Mutating a nanobody against a Heliomicrobium carrier domain

The target is a carrier domain-containing protein from Heliomicrobium.

Target sequence: MQVERDRIVALIMDVLADVVEDEALPEGFPPKTDWNEQIKIFGRDGLLDSVGLVTLIVDVEQQVEEQTGRSIVLADERAMSQKQSPFQTIGTLADYVMTLF

Starting nanobody, numbered sequentially along its chain: QVQLVESGGGVVQTGDSLMLSCTVSGHSVSENSYGWFRQTPRKQREFVAAITRIRDVEIYGNSVKGRFTVSRDNAKNMVYLRMNSLKPEDTAVYFCAVKNPESARLRRADSYAYWGQGTQVTVSS

Modelled complex:
Amino acid sequence: MQVERDRIVALIMDVLADVVEDEALPEGFPPKTDWNEQIKIFGRDGLLDSVGLVTLIVDVEQQVEEQTGRSIVLADERAMSQKQSPFQTIGTLADYVMTLF
Amino acid sequence: QVQLVESGGGVVQTGDSLMLSCTVSGHSVSENSYGWFRQTPRKQREFVAAITRIRDVEIYGNSVKGRFTVSRDNAKNMVYLRMNSLKPEDTAVYFCAVKNPESARLRRADSYAYWGQGTQVTVSS
């Protein structure tokens, strides 16, 4: 069975919201009801610091395997060598996850 | 049918440790993710901890991080919550629950399908 990109975008969005569930969003950051795949995760204007990013990575790997049966690794040399960081936005992370299937 | 029964609650002093157990029947503990939540009469149910099916990743709520440990014993079909350095603010009814595998959210109560009846923990000052 093929895994649809829209499903991966939704999964990443849910994990990101979960990671920050108990936190106030930064001033000017879109409310969760307005999130889309352009939401910045890590880097300039990103929602997460380095600890939050590691948490997101672990949770996304877990949920992708749980929901699709596919084991993926996001924090490795291949991801770090990308010209554009896969962790910049929900969309760029979804694109990167899709390449691992 | 899945049933969860919490035990090990009681009255303890500030600074004490306590271990809660969740006995699971009707399916194998190894095949599911589990969460611990707590509730007081005036507040909504608060996420405490979760343990994932895959690789036993432990996730903690901010108020308990560093003090509580979640674990499971697949052979005994049990899930545990060890609570150290207890504070009066930890007083609540504690619930274990089975995560809905279709949800990607680990920290929300509405991501959990089957709930125990709860066990009271009271921490005296």

All complexes described here are computed models, and the binding outcomes drawn from them are predicted rather than measured.

Q: Round 1 makes P101G/S103R in the nanobody's CDR3. How does the variant compare with the starting design?

A: It is predicted to bind far worse, so the starting design remains the parent, the best design so far and the basis for the next round. Originally, binder P101 lightly touches target E66 and Q67, and binder S103 grazes target Q63 and Q67. The variant cannot be placed reliably on the target. Glycine may loosen a loop that proline stiffens, but the two mutations cannot be judged separately.

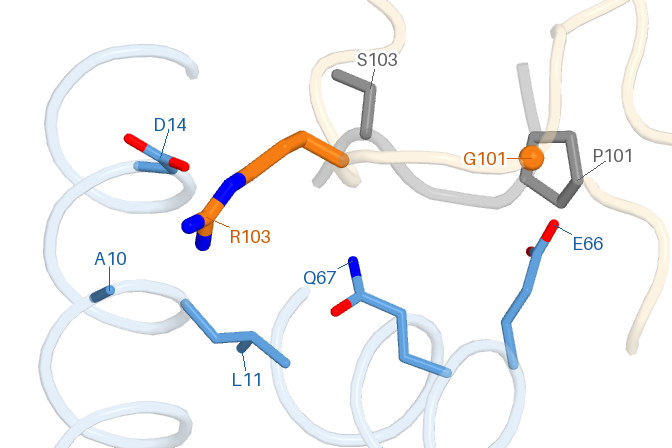
P101G/S103R laid onto the parent's pose near target D14, E66 and Q67, with old side chains gray, new ones orange and target residues blue. The close-ups each come from a single predicted structure, whose polar contacts are dashed; a bond that most other predictions lack is treated as absent in the text.

Q: What does E102H/L106T, also in CDR3, do in round 2?

A: Predicted affinity increases, and both mutations are carried forward. T106 keeps the backbone hydrogen bond that L106 makes to target D18, while H102 only brushes target Q67, where E102 has a backbone hydrogen bond. Binder R105 also loses its packing on target A17 and its salt bridge to D18. These contacts do not explain the gain, though removing a negative charge near an acidic surface might help.

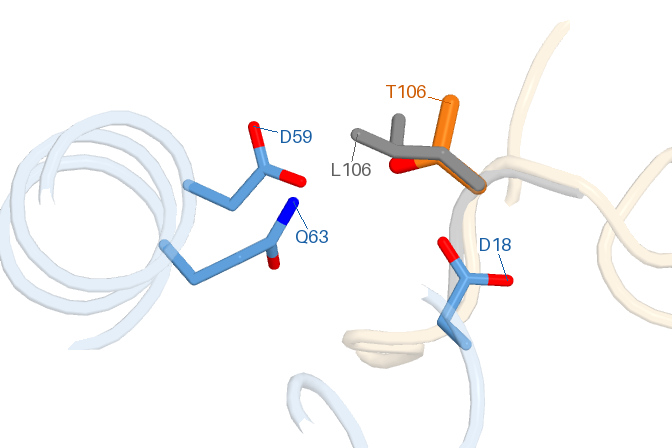
L106T, shown with target D18, D59 and Q63.

Q: Round 3 tries R55S in CDR2. What follows?

A: The variant scores far below the parent and is dropped. Binder R55 forms a salt bridge with target E65 and a hydrogen bond to S71, whereas serine just reaches target Q62. Binder R105 regains its packing on target A17, without making up the difference. The likely cost is the loss of arginine's reach and charged end group.

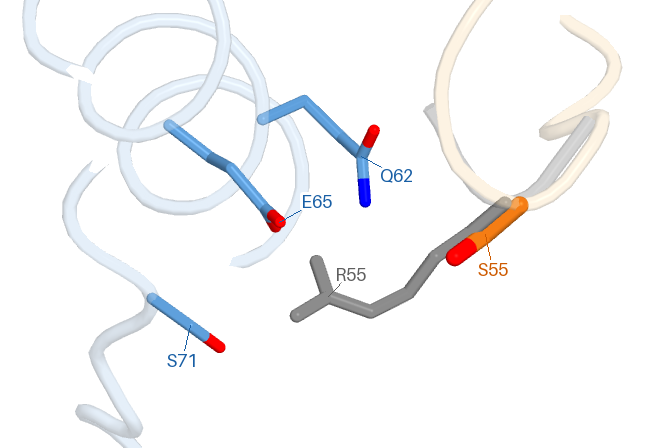
R55S beside target Q62, E65 and S71.

Q: How does P101A/R105S fare in round 4?

A: Predicted affinity is much lower, and the parent stays. Binder P101 has only faint contact with target E66 and Q67, but binder R105 lies against target D14 and D18 and forms a salt bridge with D14. No dependable pose emerges for the variant. R105 has more to lose, although this pair alone cannot assign the blame.

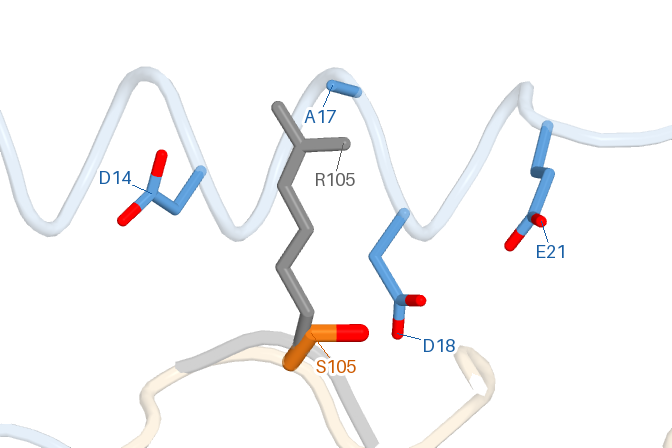
R105S with target D14, A17, D18 and E21.

Q: Round 5 combines V57L/A104M/T106K across CDR2 and CDR3. What is the result?

A: The combination is predicted to bind far worse and is discarded. In the parent, binder V57 skims target V58 and Q62, A104 rests on target Q63, and the T106 backbone bonds to target D18. The variant's placement is too uncertain to read new contacts. All three side chains grow, so crowding is plausible, but no single mutation is isolated.

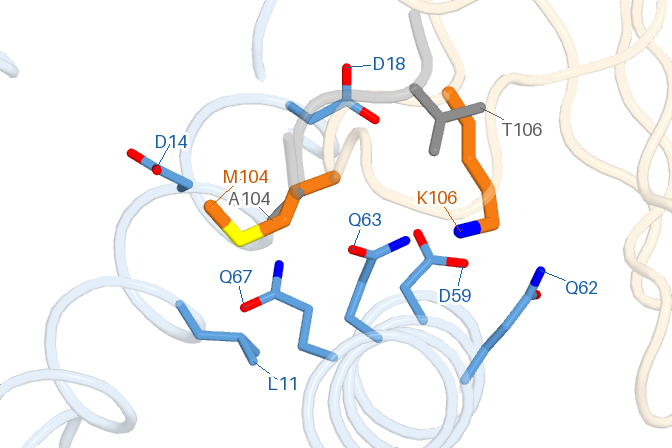
A104M/T106K among target L11, D14, D18, D59 and Q63.

Q: What happens with R105G alone in round 6?

A: Predicted affinity decreases sharply, so R105 stays. Glycine gives up the packing against target D14 and D18 and the salt bridge to D14, leaving a slight touch on D18. New backbone hydrogen bonds run from binder S103 to target Q67 and from binder R108 to target D18, and binder A104 settles on target L11. These apparently cannot replace a large side chain lying along the acidic helix.

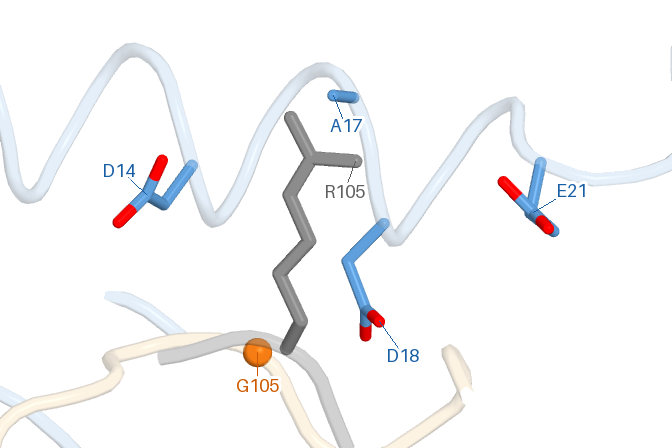
R105G against target D14, A17, D18 and E21.

Q: Round 7 puts aspartate into CDR2 and CDR3 with T52D/S103D. How does it compare?

A: It scores well below the parent, a large loss, and is set aside. Binder D52 packs against target Q62 as threonine does, and D103 remains at the fringe of target Q63 and Q67. Binder R55 even adds packing and a salt bridge with target E61, plus a hydrogen bond to the I72 backbone. The contacts leave the loss unexplained; repulsion from the acidic target is one possibility.

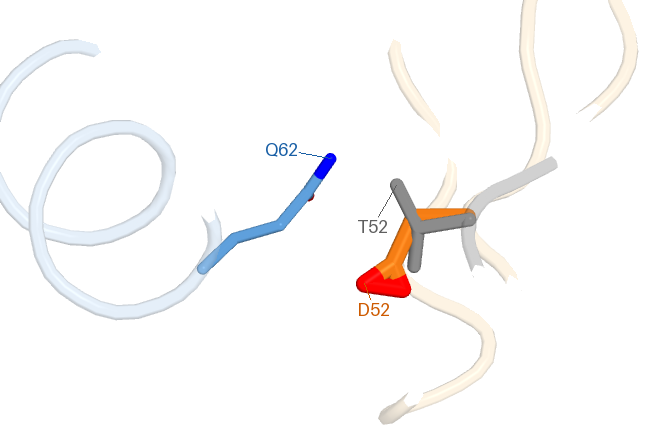
T52D next to target Q62.

Q: In round 8, what does R105S do by itself?

A: The nanobody is predicted to bind much worse, and the mutation is rejected. With serine replacing the arginine that covers target D14 and D18 and pairs with D14, the complex has no trustworthy pose. R105S is thus enough to produce a loss like that of round 4, leaving the effect of P101A unknown.

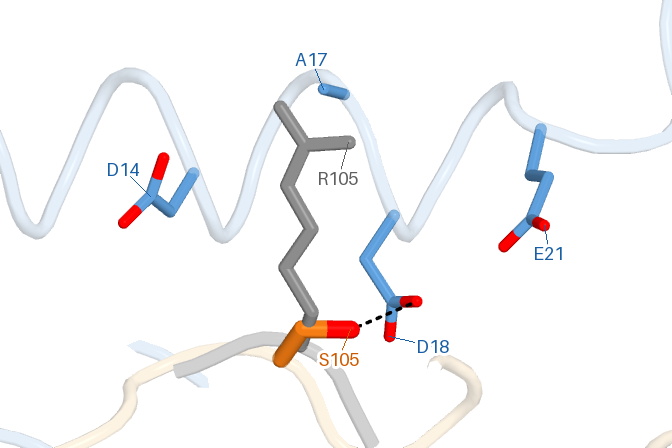
R105S near target D14, A17, D18 and E21.

Q: Round 9 changes neighboring CDR3 residues with H102L/S103K. Where does it land?

A: Predicted affinity is about unchanged, and the parent is kept. Binder L102 makes a backbone hydrogen bond to target Q67, which histidine only grazes. K103 brushes target Q63, where serine brushes both Q63 and Q67. Binder V57 gains packing on target V58, and the P101 backbone bonds to target Q63. Positions 102 and 103 seem to allow some variety, unless opposing effects cancel.

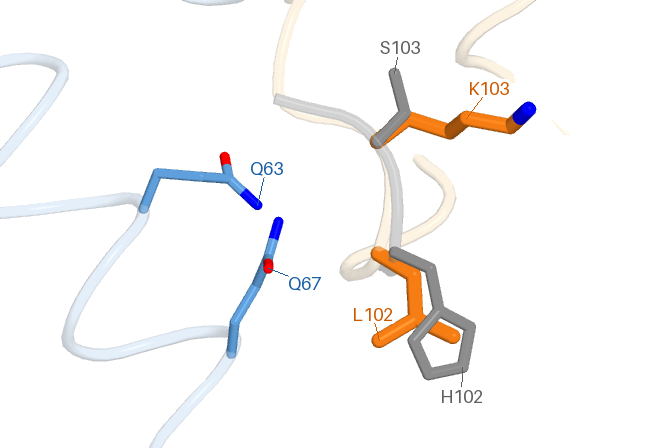
H102L/S103K alongside target Q63 and Q67.

Q: What comes of S33A, in CDR1, in round 10?

A: Predicted affinity decreases, so serine is retained. Neither side chain has a lasting contact with the target, yet binder T52 stops packing on target Q62, and binder I54 on target E66. This suggests an indirect effect, with S33 helping to position CDR2.

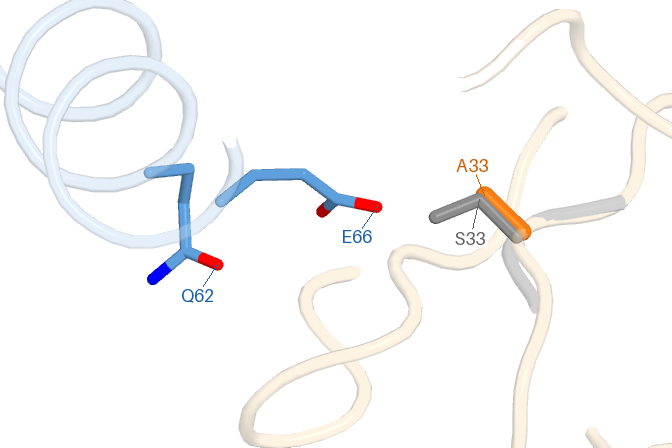
S33A, shown with target Q62 and E66.

Q: Round 11 pairs H102Y/R105G. How does the design respond?

A: It scores far below the parent and goes no further. Binder Y102, like histidine, has only marginal contact with target Q67. G105 hardly meets target D14 and D18, losing arginine's packing and salt bridge. At target E66, a hydrogen bond from binder S33 appears and the salt bridge from binder R53 disappears, while the binder's R108 backbone bonds to target D18. Given round 6, R105G is probably sufficient to explain the drop.

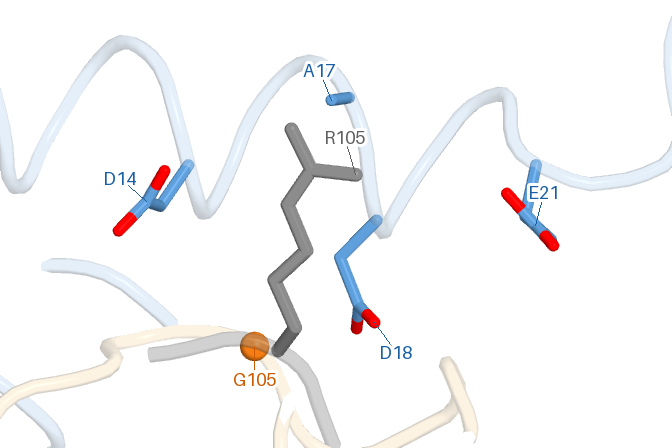
R105G beside target D14, A17, D18 and E21.

Q: What is the effect of T106R in round 12?

A: Predicted affinity is far lower, and T106 stays. The arginine preserves threonine's backbone hydrogen bond to target D18 and adds a salt bridge to target E66, so the contacts do not account for the result. An extra salt bridge in a model need not mean a better design.

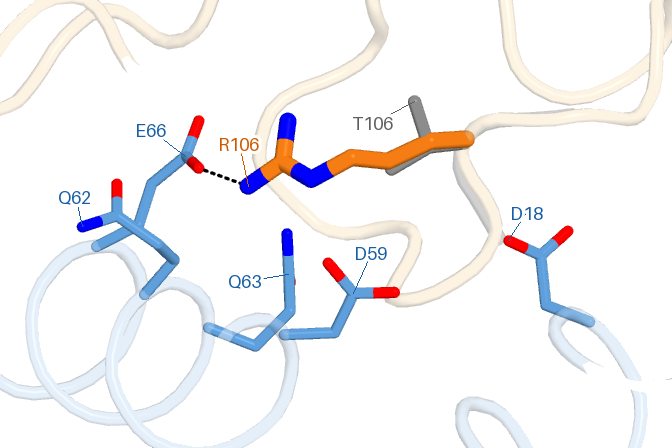
T106R among target D18, D59, Q62, Q63 and E66.

Q: Round 13 replaces three arginines through R53M/R55K/R105Y. What is the outcome?

A: The variant is predicted to bind worse and is not kept. Binder M53 loses the salt bridge to target E66, barely reaching it, and K55 trades arginine's bonds to target E65 and S71 for a light touch on Q62. Y105 packs along target D14, A17 and D18, with a hydrogen bond to D14 replacing the salt bridge. Elsewhere, binder K99 pairs with target E66, binder I54 stops packing there, and binder R108 loses its salt bridge to target E21. The loss is milder than with serine or glycine at 105, hinting that tyrosine's bulk partly substitutes, though the other mutations cloud the comparison.

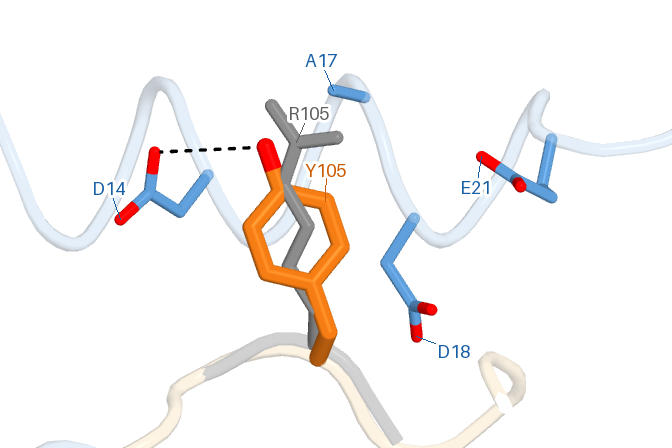
R105Y with target D14, A17, D18 and E21.

Q: How does R107H, in CDR3, fare in round 14?

A: Predicted affinity decreases greatly, leaving the parent in place. Binder R107 engages target D18 through a backbone hydrogen bond, packing and a salt bridge, and also pairs with target D59. The histidine variant finds no convincing placement. Shorter and mostly uncharged, histidine presumably cannot span these acidic residues on separate helices.

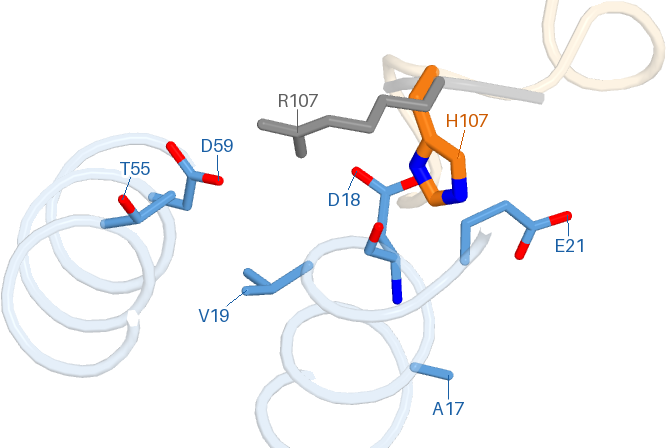
R107H laid onto the parent's pose, near target D18, E21, T55 and D59.

Q: Round 15 makes S33T/P101F/R107I. What happens?

A: This variant scores far below the parent and is dropped. Beforehand, binder S33 has no stable target contact, P101 grazes target E66 and Q67, and R107 links target D18 and D59. The new pose is too doubtful to interpret. Losing R107 is the likeliest cause in view of round 14, but the other mutations may contribute.

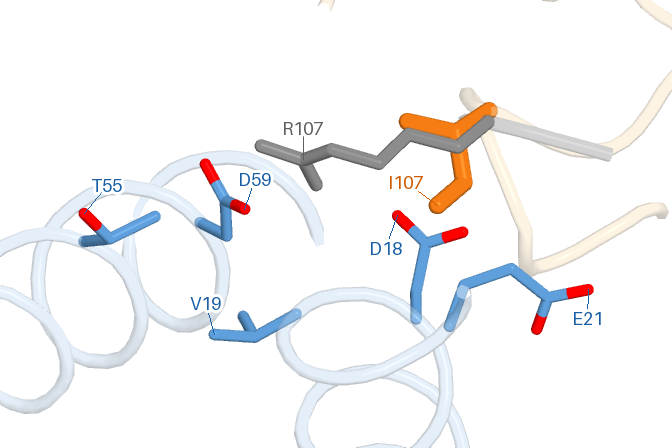
R107I superimposed on the parent's pose, with target D18, E21, T55 and D59.

Q: What does N32Y/V57Y/I59H, spanning CDR1 and CDR2, do in round 16?

A: It is predicted to bind better and becomes the parent. Binder Y57 packs against target V58, which valine only skims. Binder H59 packs on and hydrogen-bonds to target D59, which isoleucine scarcely touches. Binder position 32 has no steady contact before or after. In CDR3, the H102 and S103 backbones bond to target Q67 and Q63 respectively, A104 meets target D14, and R107 loses its salt bridge to target D59. A closer CDR2 fit is a reasonable explanation, although the credit belongs to the set.

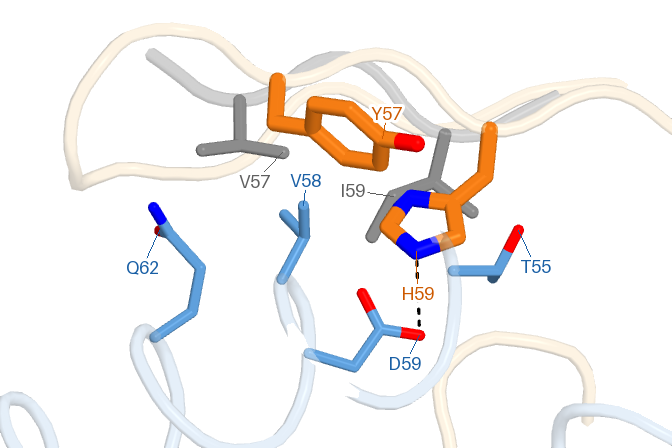
V57Y/I59H facing target T55, V58, D59 and Q62.

Q: Round 17 changes CDR2 with Y57I. How does it compare with the new parent?

A: Predicted affinity is higher, and I57 is carried forward. Isoleucine packs against target V58, as tyrosine does. Binder T52 loses a hydrogen bond to target Q62, S103 its backbone bond to target Q63, and R108 its packing on target E21. The gain is not evident from these contacts; perhaps a compact, branched hydrophobic side chain fits the target's valine more comfortably.

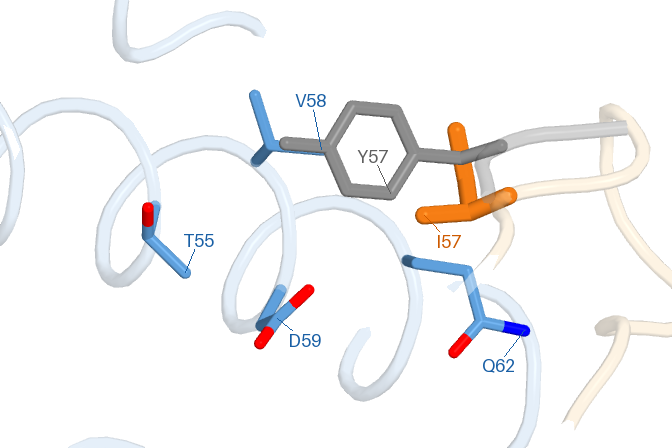
Y57I near target T55, V58, D59 and Q62.

Q: What follows from I57W/R105D in round 18?

A: The design is predicted to bind far worse, and neither mutation is kept. In this parent, binder I57 rests on target V58. Binder R105 packs on target D14 and A17 and forms salt bridges with D18 and E21, despite the nearby positive charge of target K32. The variant has no reliable pose. Aspartate would be expected to repel that acidic patch, and tryptophan may be too bulky, but their effects are not separated.

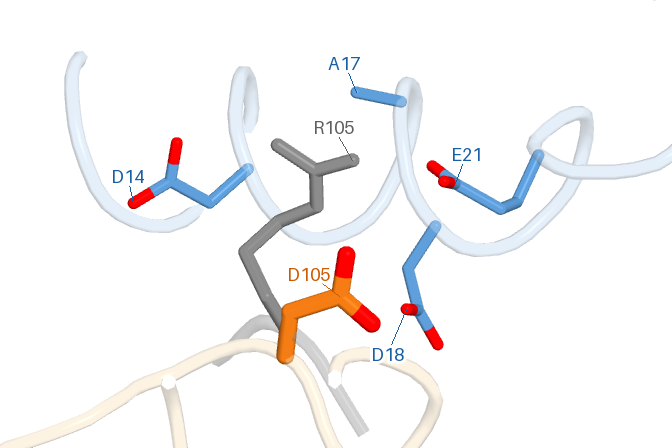
R105D laid onto the parent's pose, beside target D14, A17, D18 and E21.

Q: Round 19 applies T106R to the current parent. What is the result in this setting?

A: Predicted affinity decreases, though less steeply than in round 12, and threonine stays. Either residue makes the backbone hydrogen bond to target D18, and this time arginine adds no salt bridge. Binder T52 exchanges packing on target Q62 for a hydrogen bond, while the binder's I54 and P101 backbones bond to target Q62 and Q63 respectively. Again the contacts offer no clear cause. Another long, positive side chain may sit poorly among binder R105, R107 and R108.

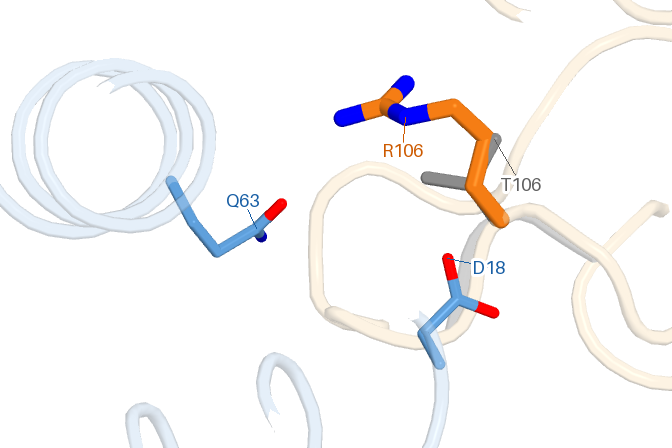
T106R with target D18 and Q63.

The best design overall comes from round 17. It carries N32Y/V57I/I59H/E102H/L106T relative to the start, is predicted to bind far better than the starting nanobody, and has a confidently modeled interface.

Final sequence: QVQLVESGGGVVQTGDSLMLSCTVSGHSVSEYSYGWFRQTPRKQREFVAAITRIRDIEHYGNSVKGRFTVSRDNAKNMVYLRMNSLKPEDTAVYFCAVKNPHSARTRRADSYAYWGQGTQVTVSS

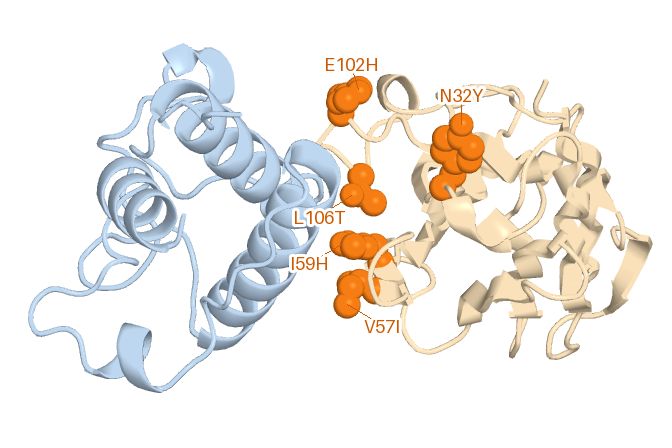
The whole final complex, with the target pale blue, the binder pale orange and side chains that differ from the start as orange spheres.

The predictions favor a binder that meets this target's acidic surface with well-placed arginines. In CDR3, R105 lies along target D14 and A17 and pairs with D18 and E21, R107 holds target D18 and packs on E21, and R108 pairs with target E21. Among them, small A104 rests on target Q63, and T106 bonds to target D18 through its backbone.

In CDR2, the predictions favor isoleucine over tyrosine at binder position 57, against target V58. The best design also has a hydrogen-bonding histidine at 59, facing target D59, though that mutation is never tested alone. Binder T52 and I54 pack around target Q62, and R53 pairs with target E66. Binder R55 and S33 are worth keeping on the evidence of earlier parents, even though neither has a steady contact in the final model.

The models disfavor small or acidic residues at binder position 105, replacement of R107, arginine at 106, and paired aspartates at 52 and 103. Every variant that changes P101 also has much lower predicted affinity, but always alongside other mutations. Positive charge appears to help only at particular positions, and added contacts alone are a poor guide to predicted affinity.